Researcher: The binder covers a stretch of strands on UPF0145 protein MTH_507, along with neighbouring loops and helices.

The target sequence is: MLMLTSQTIDGKRISRYHGIVTGDALIGANIYKDIFSGVRDVVGGRTSAYERELARARELALSSMASAAERLGADAIIGVRLDYHNLGGTMGNTILVSTTGTAVSTEDEE

The starting minibinder, 65 residues long, is: SALEEIIKLAKEVMELFAPQNRGQLRKMLSTVEEVHAEGKTFSDVEIKDMFRILRKTKRIVKASQ

Here is the predicted structure of the unmutated complex.
């Protein structure tokens, strides 16, 4: 599934607008098990582990948005936006990634 | 009880996610259910944080849809 932040696709025209598609992914919510067992996730804001969690959440959100577009019969998503929410808490970092876009079908320009 | 309310809210929030993206909430739900079944609980701070995180998640995900 082609996913773009732009509103247009070079060499293509939009033949159909399928509407809004979204993806949401939460990572780190299993912090309650760590607290209950006495294990804490001590993450500095710039550790490689923290960055991997962000990348994981992003990949899950984008993948589910792509799947929703495929179920609509779209071949691309335009106007893609990603929003990151660090929800924090005494139970460790919980990260929510939300994605939105417009699912479209395209045709080659003449 | 507070844990029963958390379990209900966690289930509601989990349904807002695509099935493949429910793993983290499912793990949390399983842990809370196990603690509740054993007659145990969490601290007041942990309970408040669970509600806050779940309510924030619900609000944000609903606004994006």
């Amino acid at each position: 599934m082609l996913m773009l932040t732009s509103q247009t696709i070079d060499g293509k025209r939009i033949s159909r607008y399928h509407g809004i598609v979204t993806g949401d992914a939460l990572i780190g919510a299993n912090i309650y098990k760590d607290i209950f067992s006495g294990v804490r996730d001590v993450v500095g804001g710039r550790t490689s582990a923290y960055e991997r969690e962000l990348a994981r959440a992003r990949e899950l959100a984008l993948s589910s948005m792509a799947s929703a577009a495929e179920r609509l019969g779209a071949d691309a998503i335009i106007g893609v936006r990603l929003d990151y929410h660090n929800l924090g808490g005494t139970m460790g970092n919980t990260i929510l990634v939300s994605t939105t876009g417009t699912a479209v079908s395209t045709e080659d320009e003449e | 009880s507070a844990l029963e309310e958390i379990i209900k809210l966690a289930k509601e929030v989990m349904e807002l996610f695509a099935p493949q993206n429910r793993g983290q909430l499912r793990k949390m739900l399983s842990t809370v259910e196990e603690v509740h079944a054993e007659g145990k609980t969490f601290s007041d701070v942990e309970i408040k944080d669970m509600f806050r995180i779940l309510r924030k998640t619900k609000r944000i995900v609903k606004a994006s849809q």

What does that surface offer?

Modeller: The target's strands mix hydrophobic Leu26, Leu87 and Leu96 with polar residues such as Asp24, and a nearby helix presents Tyr32. The structures and binding effects here are all predictions, and experiments might show otherwise. Each design is compared with the incumbent, the best design so far.

Researcher: Would V35L/K56I strengthen how the binder grips the target?

Modeller: No, the predicted grip is far weaker. Binder Val35 has no steady contact, while Lys56 rests against target Leu87. The variant cannot be placed reliably, and neither substitution can be blamed alone.

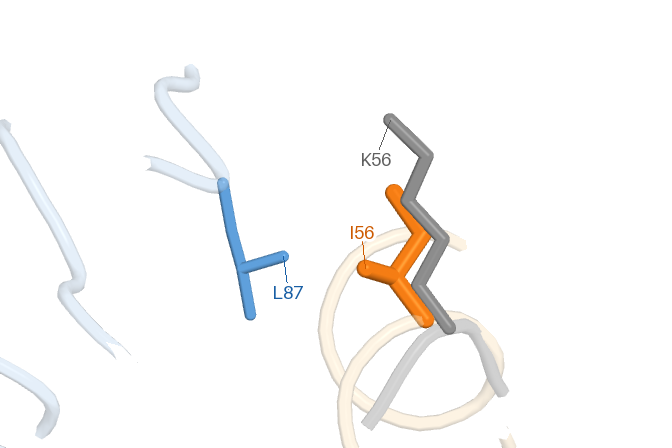
K56I is overlaid on the earlier pose near target Leu87, with the old side chain gray, the new one orange and the target blue. Throughout, dashed lines are the polar contacts of just the one model drawn; only those that persist from model to model count as bonds in the text.

Researcher: Does F17M/V35E strengthen how the binder holds on?

Modeller: No, predicted binding gets much weaker, with no dependable pose. The binder's loop residue Phe17 lies across target Asp24, Ala25, Leu26 and Leu96. Flexible methionine may cover that patch less well than a ring, though the new charge at 35 could also matter.

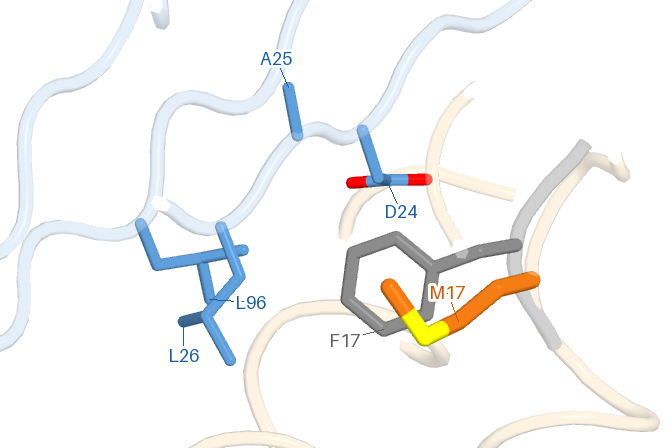
F17M is overlaid on the earlier pose beside target Asp24, Ala25, Leu26 and Leu96.

Researcher: Describe the binding consequence of N21M/F42L.

Modeller: Decline, predicted to be steep. Binder Asn21, in a loop, hydrogen-bonds to the backbone of target Asp24 and Leu60 and to target Ser64, while binder Phe42 meets target Tyr32. Methionine cannot replace those bonds, but the variant's placement is uncertain and the two effects are inseparable.

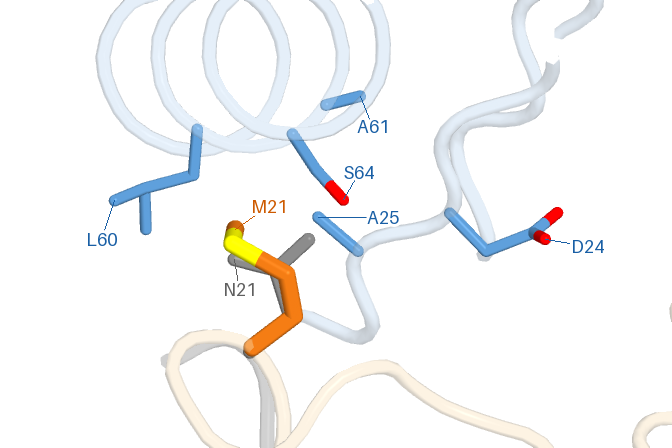
N21M is shown with target Asp24, Leu60 and Ser64.

Researcher: Would N21Q tighten the grip?

Modeller: No, it greatly weakens the modelled grip and leaves no convincing pose. Glutamine keeps the amide but adds a carbon, which suggests that Asn21's hydrogen bonds depend on exact reach.

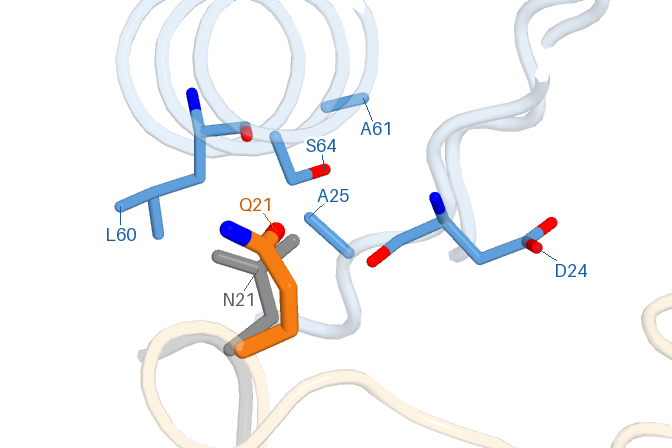
N21Q is overlaid on the earlier pose near target Asp24, Leu60 and Ser64.

Researcher: Does I60Q strengthen the hold?

Modeller: No, computed binding is far weaker. Ile60, on the binder's third helix, sits against target His85 and Leu96. A polar amide probably suits that patch poorly, although its own contacts cannot be established.

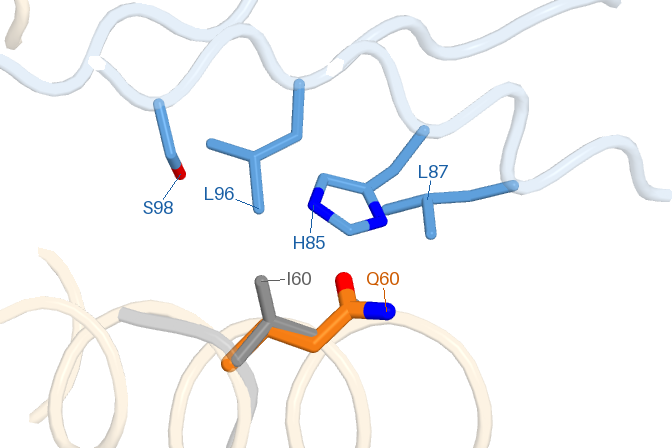
I60Q is overlaid on the earlier pose by target His85, Leu87, Leu96 and Ser98.

Researcher: What does N21Y/E46L do to binding?

Modeller: Decline, and a large one in the prediction. Binder Glu46 only grazes target Met91, so losing Asn21's hydrogen bonds seems the likelier cause. This pair, which has no reliable pose, cannot settle that.

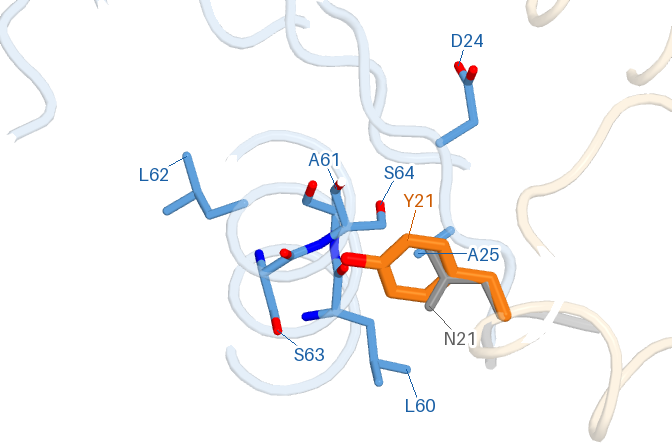
N21Y is overlaid on the earlier pose among target Asp24, Leu60 and Ser64.

Researcher: Would I53S strengthen the grip?

Modeller: No, the expected grip is weaker. Ile53, on the binder's third helix, leans on target Thr94. Small, polar serine presumably leaves that space underfilled, though the new arrangement is uncertain.

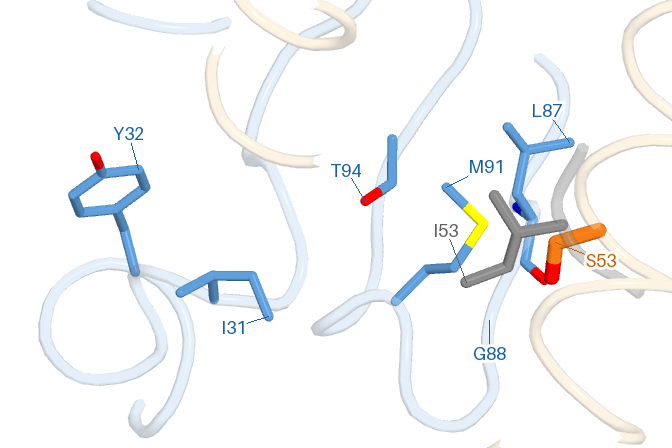
I53S is shown with target Tyr32, Leu87, Met91 and Thr94.

Researcher: Does M28G/E46R improve the hold?

Modeller: No, predicted binding falls sharply and the pose becomes unreliable. Binder Met28 has no steady contact and Glu46 very little, so contacts do not explain it. Glycine might destabilize the second helix.

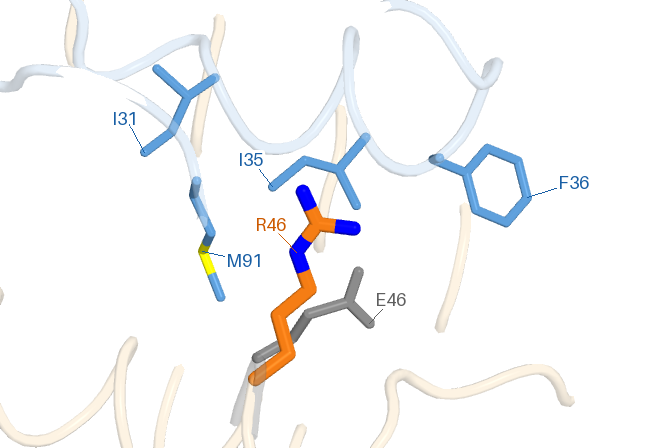
E46R is overlaid on the earlier pose near target Ile31, Ile35, Phe36 and Met91.

Researcher: Give the binding consequence of V61K.

Modeller: Decline, computed to be severe. Val61, on the binder's third helix, nestles against target Asp24 and Leu96. Lysine could in principle pair with the aspartate, but no trustworthy pose emerges, suggesting that this spot needs compact hydrophobic packing.

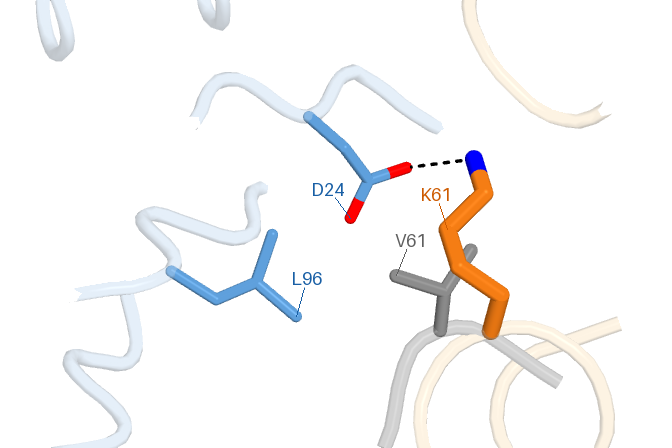
V61K is shown with target Asp24 and Leu96.

Researcher: Would N21Y alone strengthen the grip?

Modeller: No, the predicted grip is far weaker even without E46L, and placement is again uncertain. Tyrosine, glutamine and methionine are all larger than asparagine, and probably none can reproduce its short bridge between the target's strand and helix.

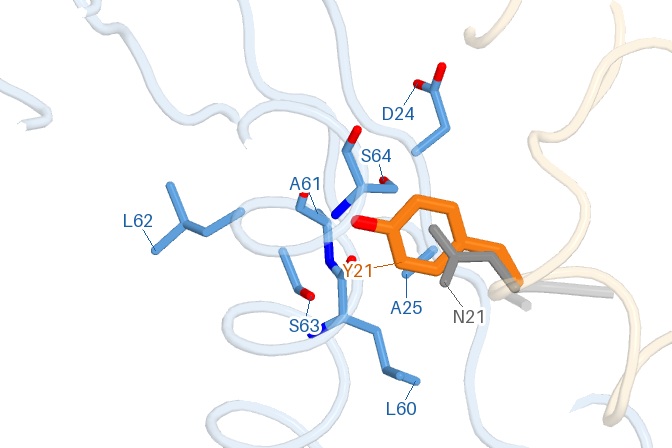
N21Y alone is overlaid on the earlier pose beside target Asp24, Leu60 and Ser64.

Researcher: Does A10I/V45K strengthen the hold?

Modeller: Yes, it strengthens predicted binding and replaces the starting design as incumbent. Binder position 10, in the first helix, has no steady contact before or after, and position 45 still only brushes target Thr90. Elsewhere, binder Thr57 now meets target Leu26. The benefit may be an indirect shift in helix packing, and neither substitution can take sole credit. Both carry forward.

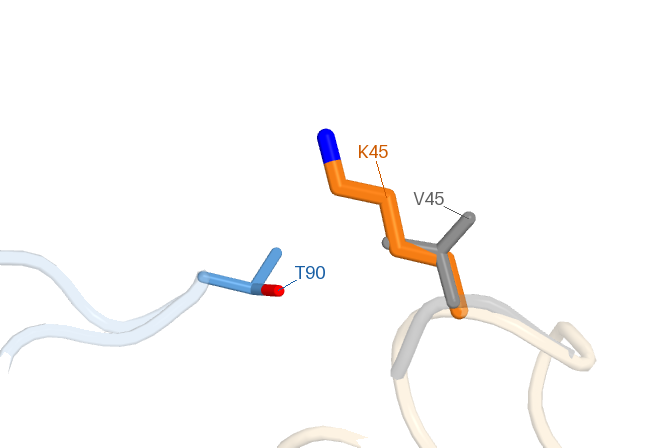
V45K is shown with target Thr90.

Researcher: Describe the effect of Q24I.

Modeller: Decline, as modelled. Gln24, on the binder's second helix, touches target Leu26 and Ile27 and hydrogen-bonds to the backbone of Gly28 and Ala29. Isoleucine keeps only the Ile27 contact, and binder Phe42 also leaves target Tyr32. The loop's backbone seems to need a polar partner.

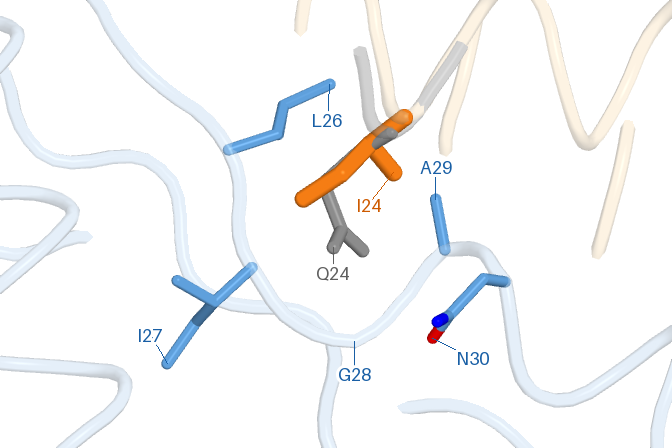
Q24I is shown along target Leu26 through Asn30.

Researcher: Would G23S strengthen the grip?

Modeller: No, predicted binding stays roughly where it was, so the incumbent stands. Neither residue at this second-helix position steadily touches the target. Binder Phe42 again loses target Tyr32, which suggests that this contact matters little here.

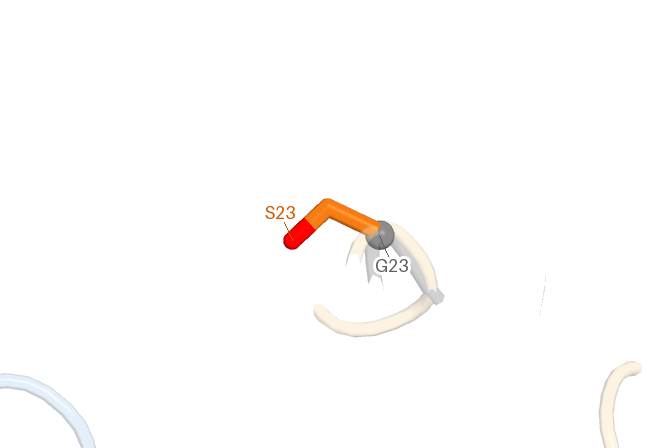
G23S is shown with no target residue close enough to draw.

Researcher: Does V61A strengthen the hold?

Modeller: No, computed binding gets much weaker. Alanine loses target Leu96 and hardly reaches Asp24, and a new hydrogen bond from binder Ser64 to that aspartate does not compensate. Taken with lysine, this points to a need for valine's size as well as its hydrophobicity.

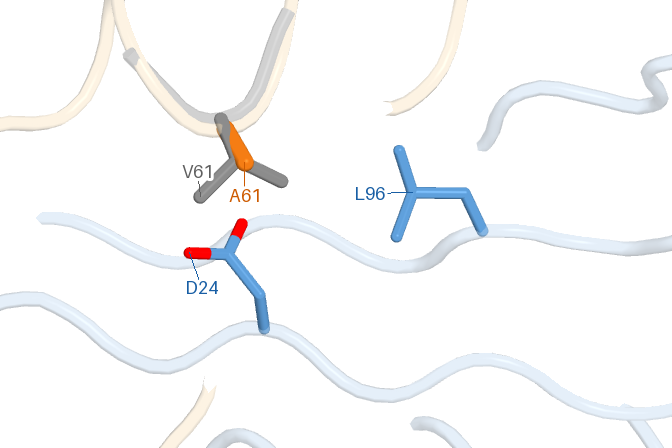
V61A is shown with target Asp24 and Leu96.

Researcher: What follows from T57L/S64T?

Modeller: Decline, by prediction. Binder Leu57 keeps target Leu26 and adds Leu87 and Leu96, while binder Thr64, like serine, only skims the strands. However, binder Lys27 loses target Asn30, and binder Ile53 loses target Thr94. Extra bulk may gain local contacts while displacing others, though either substitution could be responsible.

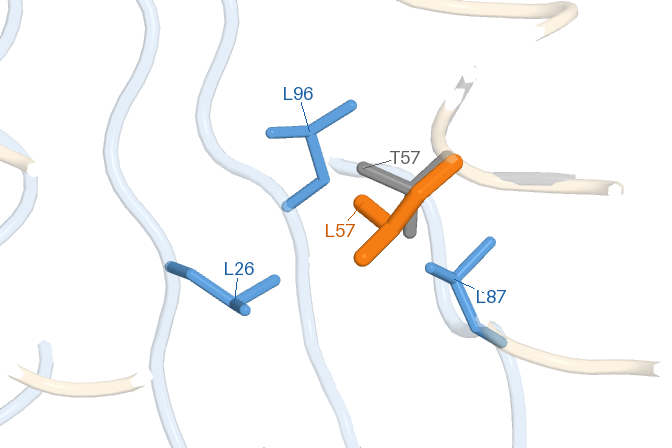
T57L is shown with target Leu26, Leu87 and Leu96.

Researcher: Would A18L/T57M tighten the grip?

Modeller: No, the modelled grip is far weaker. In the incumbent, loop residue Ala18 grazes target Ser64, and Thr57 rests on target Leu26. Both replacements are larger, so crowding is plausible, but there is no reliable pose to show where.

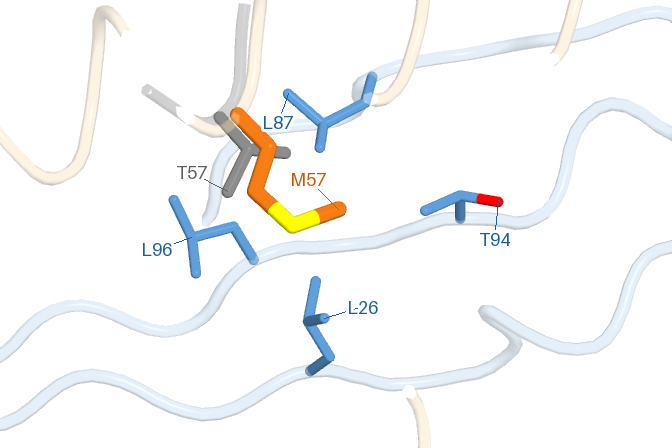
T57M is shown with target Leu26, Leu87, Thr94 and Leu96.

Researcher: Does S64V strengthen the hold?

Modeller: No, expected binding gets much weaker, with no settled pose. Binder Ser64, at the end of the third helix, lightly touches target Thr22 and Asp24. A branched hydrophobic side chain may be a poor match for those polar neighbours.

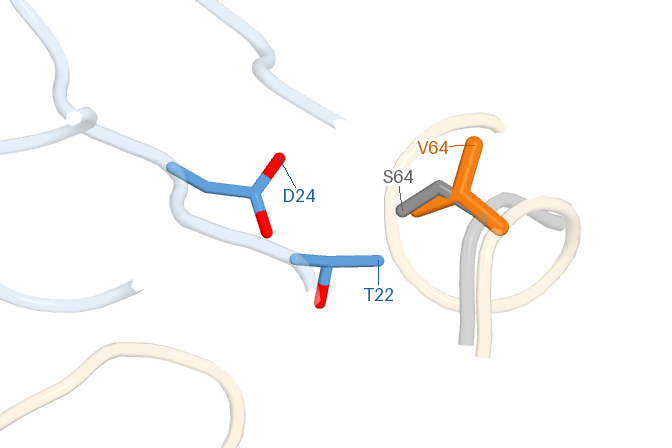
S64V is overlaid on the earlier pose near target Thr22 and Asp24.

Researcher: Describe the binding consequence of S64R.

Modeller: Improvement, as predicted, making this the incumbent. Where serine hardly reaches, binder Arg64 lies against target Thr22, Asp24 and Ser98. It forms a salt bridge with Asp24 and hydrogen-bonds to target Thr100 and the backbone of Gly23 and Thr99. Binder Met28 also gains contact with target Tyr32. Arginine's length and charged tip probably engage polar groups that serine, threonine and valine leave largely unused.

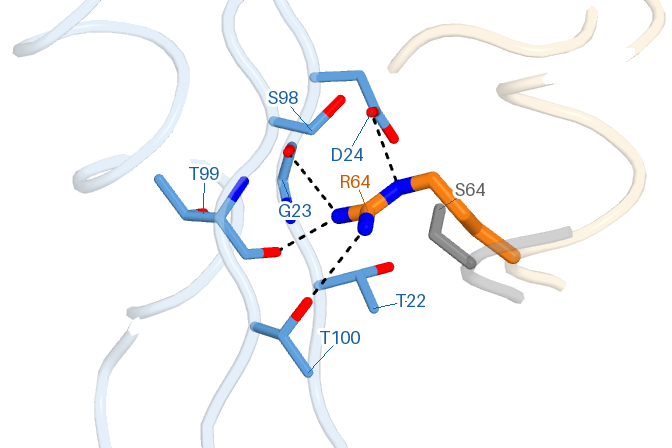
S64R is shown with target Thr22, Gly23, Asp24, Ser98, Thr99 and Thr100.

Researcher: Which design is best overall?

Modeller: A10I/V45K/S64R, which is predicted to bind far better than the start and has a confidently modelled interface.

Its sequence is: SALEEIIKLIKEVMELFAPQNRGQLRKMLSTVEEVHAEGKTFSDKEIKDMFRILRKTKRIVKARQ

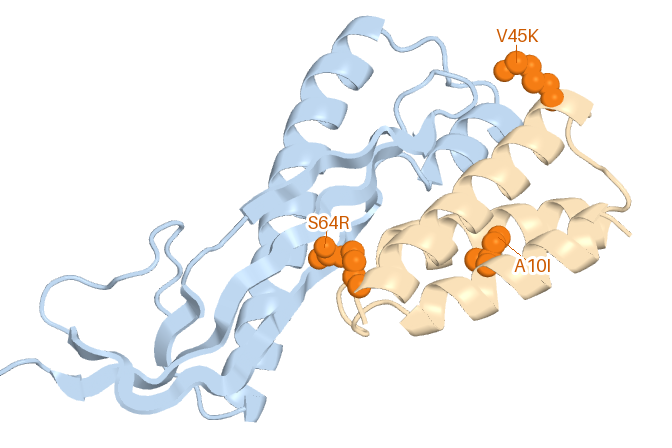
The whole final complex shows the target in pale blue and the binder in pale orange, with the A10I/V45K/S64R side chains as orange spheres.

Researcher: What does this target want from a binder?

Modeller: The predictions favor well-fitted hydrophobic cover for the strands: binder Phe17 over target Leu26 and Leu96, binder Ile53 against target Leu87 and Thr94, and binder Ile60 and Val61 around target Leu96. Single substitutions support the last three, while Phe17 is changed only in a pair.

Around that patch, they favor polar binder side chains of suitable reach: short Asn21 bridging strand and helix, Gln24 bonding to loop backbone, and long, positive Arg64 pairing with target Asp24. Binder Ile10 and Lys45 help as a pair, for reasons their own contacts leave unexplained.

On the binder, the predictions argue against enlarging position 21, putting branched hydrophobic residues at 24 or 64, making 53 or 60 polar, and shrinking or charging 61. More tentatively, since it never changes alone, they also disfavor extra bulk at 57, even when it adds contacts.